Q: The target is a MarR family DNA-binding transcriptional regulator from Micrococcales.

Target sequence: MIPHGTTAREEQRSQAGEELSPSELAAWRGMLRLTHRLRRDLGEQLSTHHDLSMADYDVLVALAAAPDRSMRMSELADIVLQPRSSLSRIVGSLERRRLVQRSRVESDARGSSAALTAEGYRLFAQAHRTHIAGVRHRFLEHLSTDQLEDLATAWKCVDPDVEHG

Starting binder: SSNLFRLMEEARSLLQKFKALLLDDDDDDDDEEGDAAYRAKERFASRLMDEYDDTETPEEYESFKRKIRRLAAAQ

Predicted complex (target, then binder):
């Protein structure tokens, strides 16, 4: 097999470093576009079926995975990649729906934790099934096993810490 | 073509700055009405991102940048 991909890659690397090759641009732009469209479409699906935003779902997932289904707000903000003010709004909305309950941390009067209620966990479980089906339908099932493996390898090359567990 | 990536990144940067301005939460109460208002702002920001994603030519990126600047000035 002649490595045409290698030859094309070498030619593209020899171009002036001030512009992207067509394949580099397609990869970069594709990543940005797909990330936005998937989150938009998966969020709409969660909204339609469960009255949850994508951000709501991210909070429920993080709490469901935590010990005792509970987490400090500062840890939660880091995990869901939200500023504390945005997270407080999200958790407040979920708390008004009785899906989450906040409590004061005994060792820190200004700190608080968020925990799933029994109803919160029940809704999470239903939403999780919807979400996984959506991810498969909109993304995973369009790729071969080899393509999925290549993609996973590429993520590790760019960010060796992309898999924290 | 040599200007396309720069224009893409400039337009994206302007959009992100506007989203931060738009989603500033000082006027939205922490109740159901405030939640609805904030979600409406999020949907508007998402529609702007859709428009950005559909932008392809340098002229379109320049037009998009002008639109974002006008929206920011109206804030």
């Amino acid at each position: 097999m002649i490595p045409h991909g290698t030859t094309a890659r070498e030619e593209q690397r020899s171009q002036a470093g001030e512009e992207l090759s067509p394949s580099e641009l397609a990869a970069w732009r594709g990543m940005l576009r797909l990330t936005h469209r998937l989150r938009r479409d998966l969020g709409e699906q969660l909204s339609t079926h469960h009255d949850l935003s994508m951000a709501d779902y991210d909070v429920l997932v993080a709490l469901a995975a935590a010990p005792d289904r509970s987490m400090r707000m500062s840890e939660l903000a880091d995990i869901v990649l939200q500023p504390r003010s945005s997270l407080s709004r999200i958790v407040g909305s979920l708390e008004r729906r009785r899906l989450v309950q906040r409590s004061r941390v005994e060792s820190d009067a200004r700190g608080s934790s968020a925990a799933l209620t029994a109803e919160g966990y029940r809704l999470f479980a239903q939403a999780h099934r919807t979400h996984i089906a959506g991810v498969r339908h909109r993304f995973l099932e369009h790729l071969s096993t080899d393509q999925l493996e290549d993609l996973a390898t590429a993520w590790k090359c760019v960010d060796p810490d992309v898999e924290h567990g | 073509s040599s200007n396309l990536f720069r224009l893409m990144e400039e337009a994206r940067s302007l959009l992100q700055k506007f989203k931060a301005l738009l989603l500033d939460d000082d006027d939205d109460d922490d109740d159901e009405e405030g939640d609805a208002a904030y979600r409406a702002k999020e949907r508007f920001a998402s529609r702007l991102m859709d428009e950005y994603d559909d932008t392809e030519t340098p002229e379109e990126y320049e037009s998009f940048k002008r639109k974002i600047r006008r929206l920011a000035a109206a804030q």

A: Every structure and outcome here is a computed prediction, with no binding measurements behind it.

Q: The first trial makes L4R, E9R, D30N and D35Q. The binder's L4 and E9 graze the target's L25 and W28, while D30 forms a salt bridge with target R96, and D35 with R89 and R96. True or false: predicted binding weakens.

A: True, drastically, and no reliable pose emerges. Removing acids that face arginines may contribute, but the four substitutions cannot be separated.

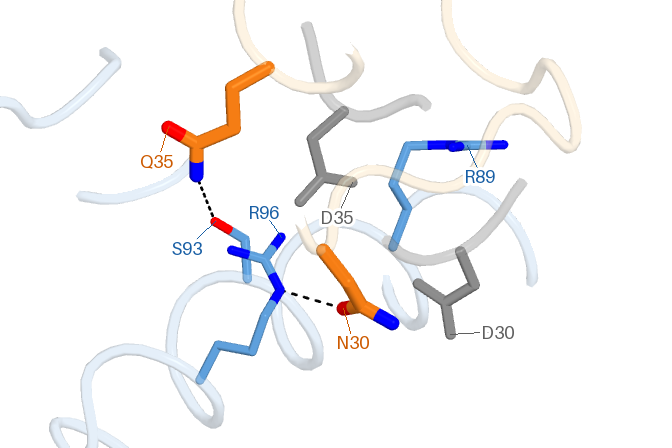
D35Q and D30N by target R89, S93 and R96, with old side chains gray, new ones orange and target residues blue. Throughout, dashed lines are the polar contacts of just the one model drawn; only those that persist from model to model count as bonds in the text.

Q: Take S46D and D53F, in binder helix 2. S46 brushes target H36 and R40; D53 lies against R33. Would the variant bind better or worse than the template, our best design so far?

A: Far better in the prediction, so it becomes the template. D46 packs against H36 and R40, F53 spreads over L32, R33 and H36, and binder D54 gains a salt bridge to R33. The ring probably covers this patch better than aspartate, though either substitution could drive the gain.

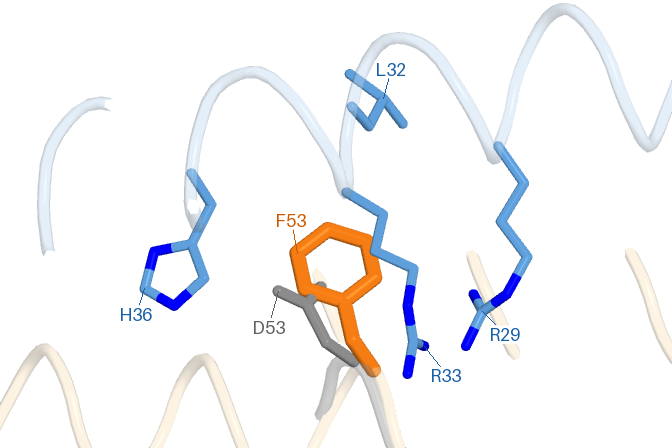
D53F beside target R29, L32, R33 and H36.

Q: If R12H, D29G, D35N and F53K were made, would binding suffer? Binder R12 rests on target L32, D29 has a backbone hydrogen bond to R89, and D35 and F53 hold the contacts just described.

A: Yes, predicted binding suffers badly, with no dependable pose. Lysine amid target arginines is one suspect, and the lost acids are another.

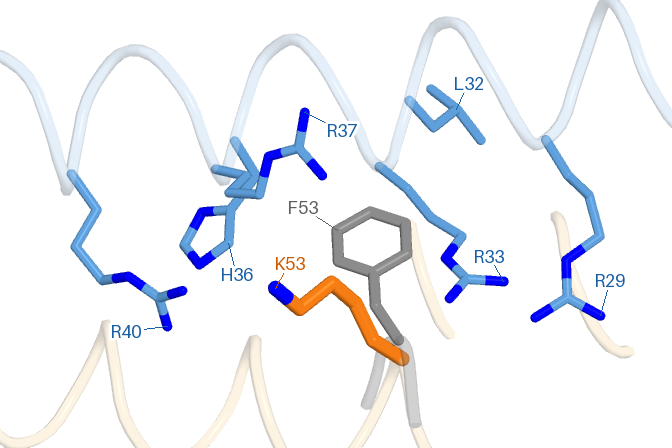
F53K among target R29, L32, R33, H36, R37 and R40.

Q: Binder Y52, in helix 2, makes a backbone hydrogen bond to target R29. Does Y52P bind more tightly than the template?

A: No, it is predicted to be far weaker, and its placement is uncertain. Proline lacks the amide hydrogen a helix uses, so it probably distorts the backbone next to F53.

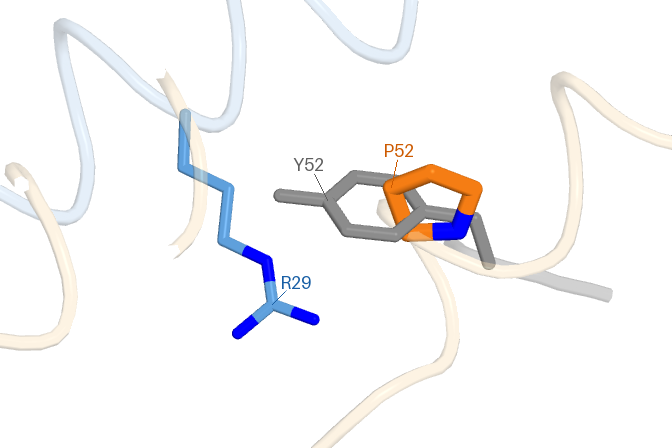
Y52P near target R29.

Q: Consider D27Y, D31G and T55S in binder loops, plus R47D in helix 2. D27 and R47 have no lasting target contact, D31 skims R96, and T55 has a backbone hydrogen bond to R29. Does the binder hold on any differently?

A: Yes, it is modelled to hold better, and all four carry forward. Y27 lies against target S88 and R89, and D47 forms a salt bridge with R40. G31 and S55 keep their predecessors' contacts, while binder D29 takes over from D30 at R96. Added aromatic surface and better charge matching are both plausible causes.

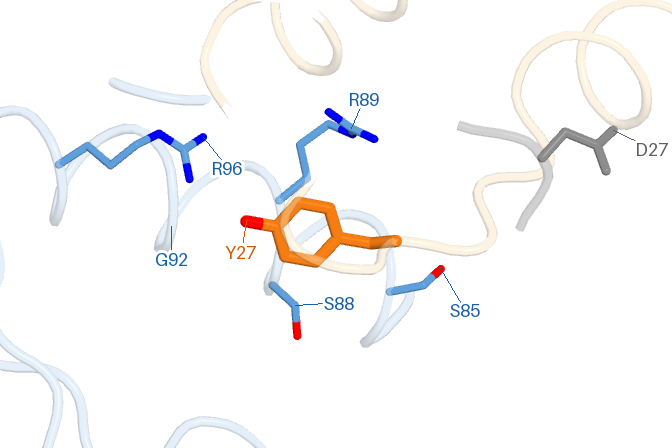
D27Y near target S85, S88, R89, G92 and R96, with the old binder laid onto the new pose.

Q: Binder R43, in helix 2, only just reaches target R40. Rank R43E against the template: which binds more strongly?

A: The variant is predicted to be stronger and becomes the template. E43 forms a salt bridge with R40, as binder D46 now does too. This lone substitution likely turns repulsion into attraction.

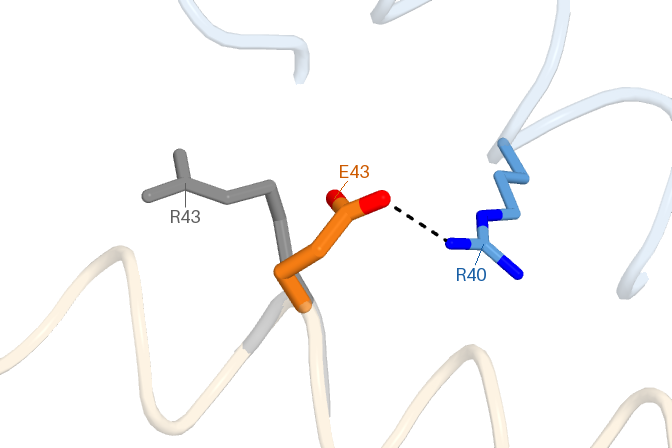
R43E beside target R40.

Q: Binder Y52 and Y61, the latter in helix 3, now lightly touch target R29. True or false: Y52F with Y61F weakens binding.

A: False; predicted binding is about equal, so the template stays. Both rings still brush R29, suggesting the hydroxyls add little.

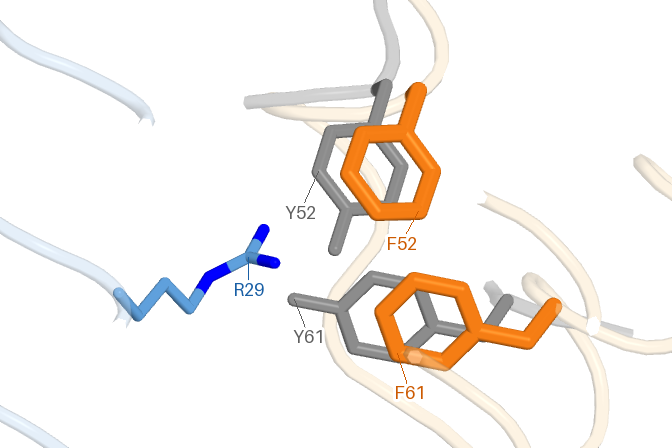
Y52F and Y61F near target R29.

Q: Binder S63, in helix 3, makes no steady target contact. Would S63A bind better or worse?

A: Neither, by the prediction, and it is not kept. Alanine also stays clear of the target, which probably explains the indifference.

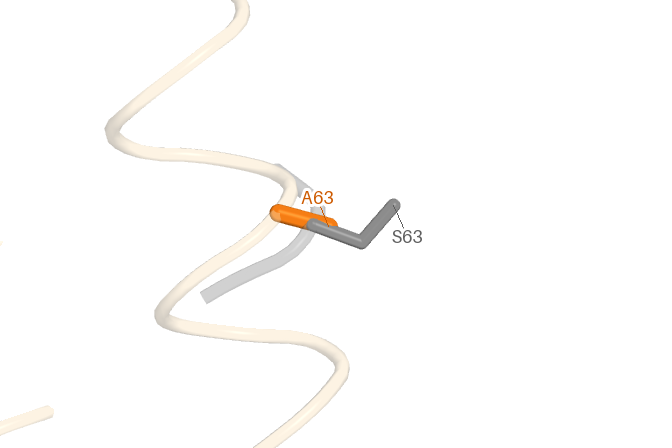
S63A, with no target residue close enough to draw.

Q: N3, near the binder's N-terminus, grazes target E19. If N3G were made, would binding suffer?

A: No, it is expected to hold steady, leaving the template in place. Glycine still grazes E19, and binder L4 gains a backbone hydrogen bond there, apparently to little effect.

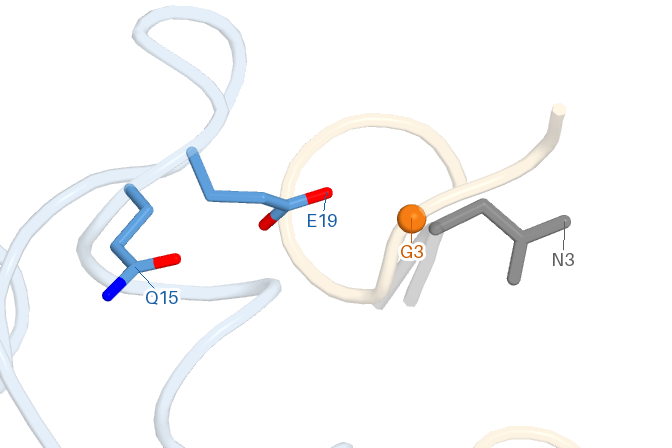
N3G near target Q15 and E19.

Q: G31, in the binder's acidic loop, has only a glancing contact with target R96. Does G31W bind more tightly?

A: No, computed binding is weaker. Tryptophan gains no real contact, while binder D29 loses its salt bridge to R96, and D30 and G34 lose their links to R89. The bulky residue probably disturbs the loop shape that positions them.

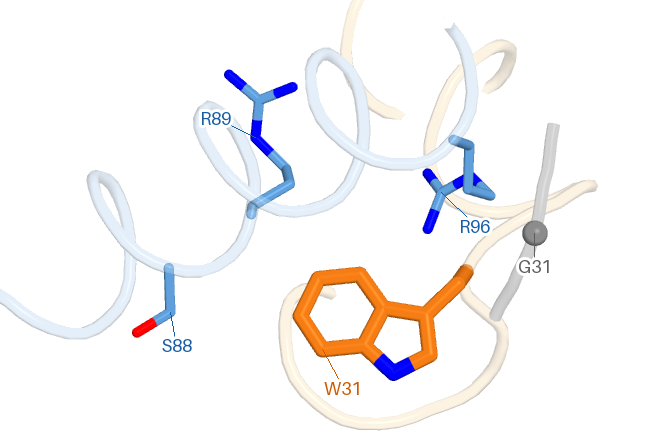
G31W near target S88, R89 and R96.

Q: If we combine N3G and Y52F, where the old residues skim target E19 and R29, does the hold change?

A: Not really; the prediction matches the template, which stays. G3 remains by E19, F52 slips away from R29, and binder L4 settles against L25. These contacts seem peripheral.

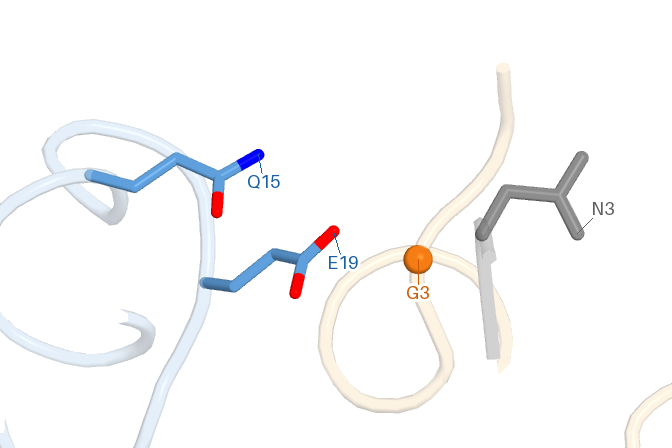
N3G beside target Q15 and E19.

Q: Binder L21, in helix 1, has no regular contact with the target. Which ranks higher, L21Q or the template?

A: They look equivalent in the model, so L21 stays. Glutamine does not engage the target either. A salt bridge appears between binder R39 and target D56, without evident benefit.

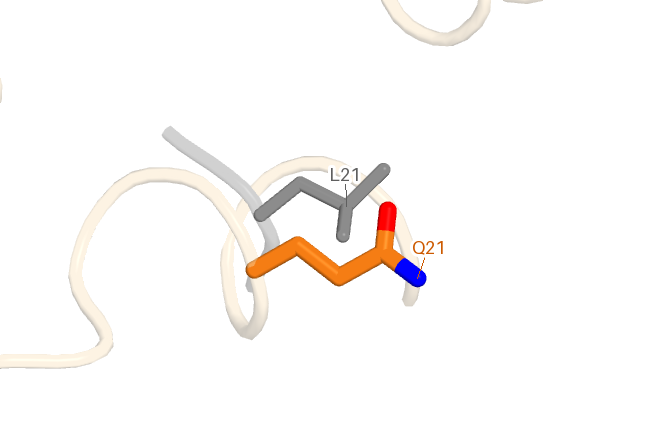
L21Q, with no target residue within drawing range.

Q: Now D29E, Y38H, E43S and D47N. Binder D29 pairs with target R96, and in helix 2, Y38 rests on R89 while E43 and D47 pair with R40. True or false: this variant binds less well.

A: True, predicted binding falls steeply. H38 still rests on R89, but E29 only brushes S88 and R96, and S43 and N47 let go of R40. The lost salt bridges are a likely cause, with no single substitution isolated.

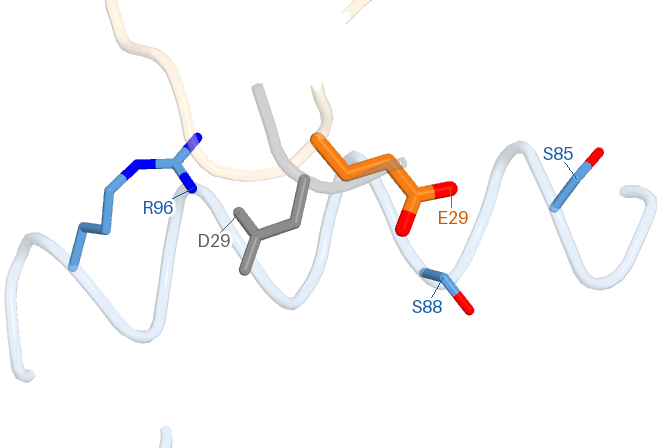
D29E near target S85, S88 and R96.

Q: What about E9D, D29W, D30Q and D50T: better or worse? Binder E9 grazes target W28, D29 and D30 pair with R96 and R89, and D50, in helix 2, bonds to H36 and R40.

A: Far worse, in the prediction. D9, W29 and Q30 make no lasting contact, and binder Y27 comes away from S88 and R89. T50 hydrogen-bonds to H36 and R40 but cannot form a salt bridge. Together, the changes seem to loosen the loop and strip useful charge.

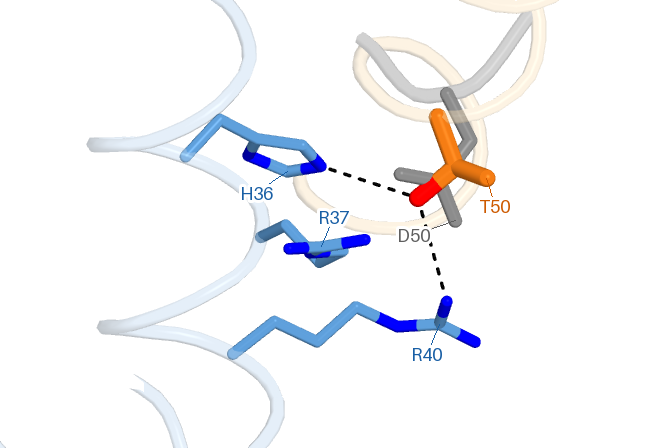
D50T by target H36, R37 and R40.

Q: Would binding suffer with D25H, D35Y, D46N and D47S? All four binder aspartates form salt bridges: D25 with target R89, D35 with R89 and R96, and D46 and D47 with R40.

A: Yes, it is predicted to suffer. H25 and S47 scarcely reach their arginines, although N46 keeps its packing and Y35 finds target D56 and S93. Those neutral contacts apparently cannot make up for the lost charge pairs.

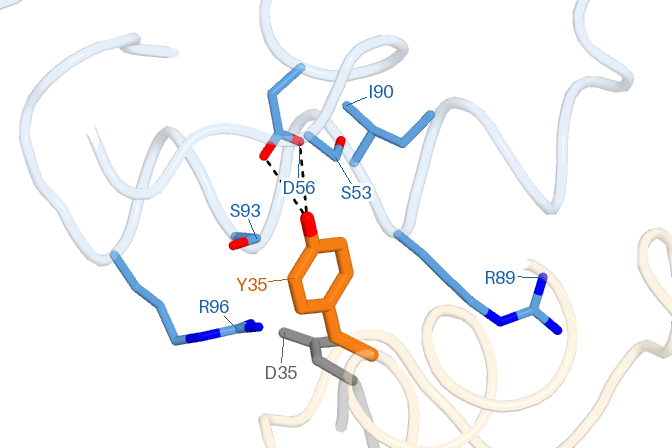
D35Y among target S53, D56, R89, I90, S93 and R96.

Q: S1, at the binder's tip, has no stable target contact. Does S1P bind more tightly?

A: No, modelled binding is essentially unchanged, and S1 stays. Proline makes no steady contact either, and at a chain end it presumably has little structure to disturb.

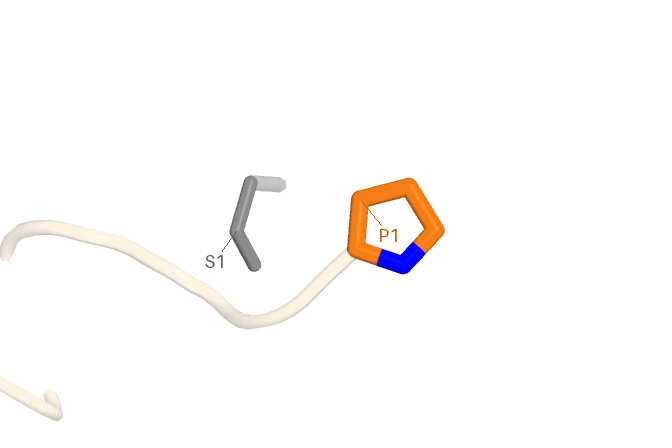
S1P, with no target residue near enough to show.

Q: Which design is best overall?

A: The template reached with R43E, which also carries D27Y, D31G, S46D, R47D, D53F and T55S. It is predicted to bind far better than the start, with a confidently modelled interface.

Final binder: SSNLFRLMEEARSLLQKFKALLLDDDYDDDGEEGDAAYRAKEEFADDLMDEYFDSETPEEYESFKRKIRRLAAAQ

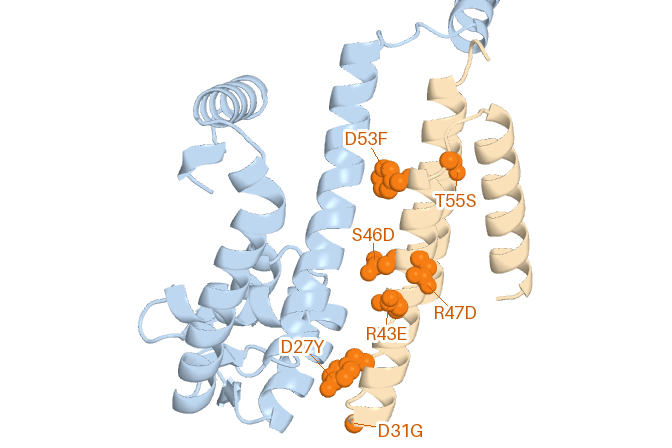
The final complex, with the target pale blue, the binder pale orange and side chains that differ from the start as orange spheres.

Q: What does this target want from a binder?

A: The predictions favor acids facing its arginines. Binder E43, D46, D47 and D50 surround target R40, while D25, D29, D30 and D35 serve R89 and R96. Only E43's benefit is shown in isolation.

They also favor broad packing surfaces: binder F53 over target L32, R33 and H36, with M49 against H36, and Y27 and Y38 on R89. From helix 1, F5, M8 and R12 cover target L20, L25, R29 and L32.

They argue against neutralizing the acids in groups, a positive charge at binder position 43, tryptophan at 31 and proline at 52. The changes tried at binder positions 1, 3, 21 and 63, and removing the hydroxyls at 52 and 61, make little predicted difference.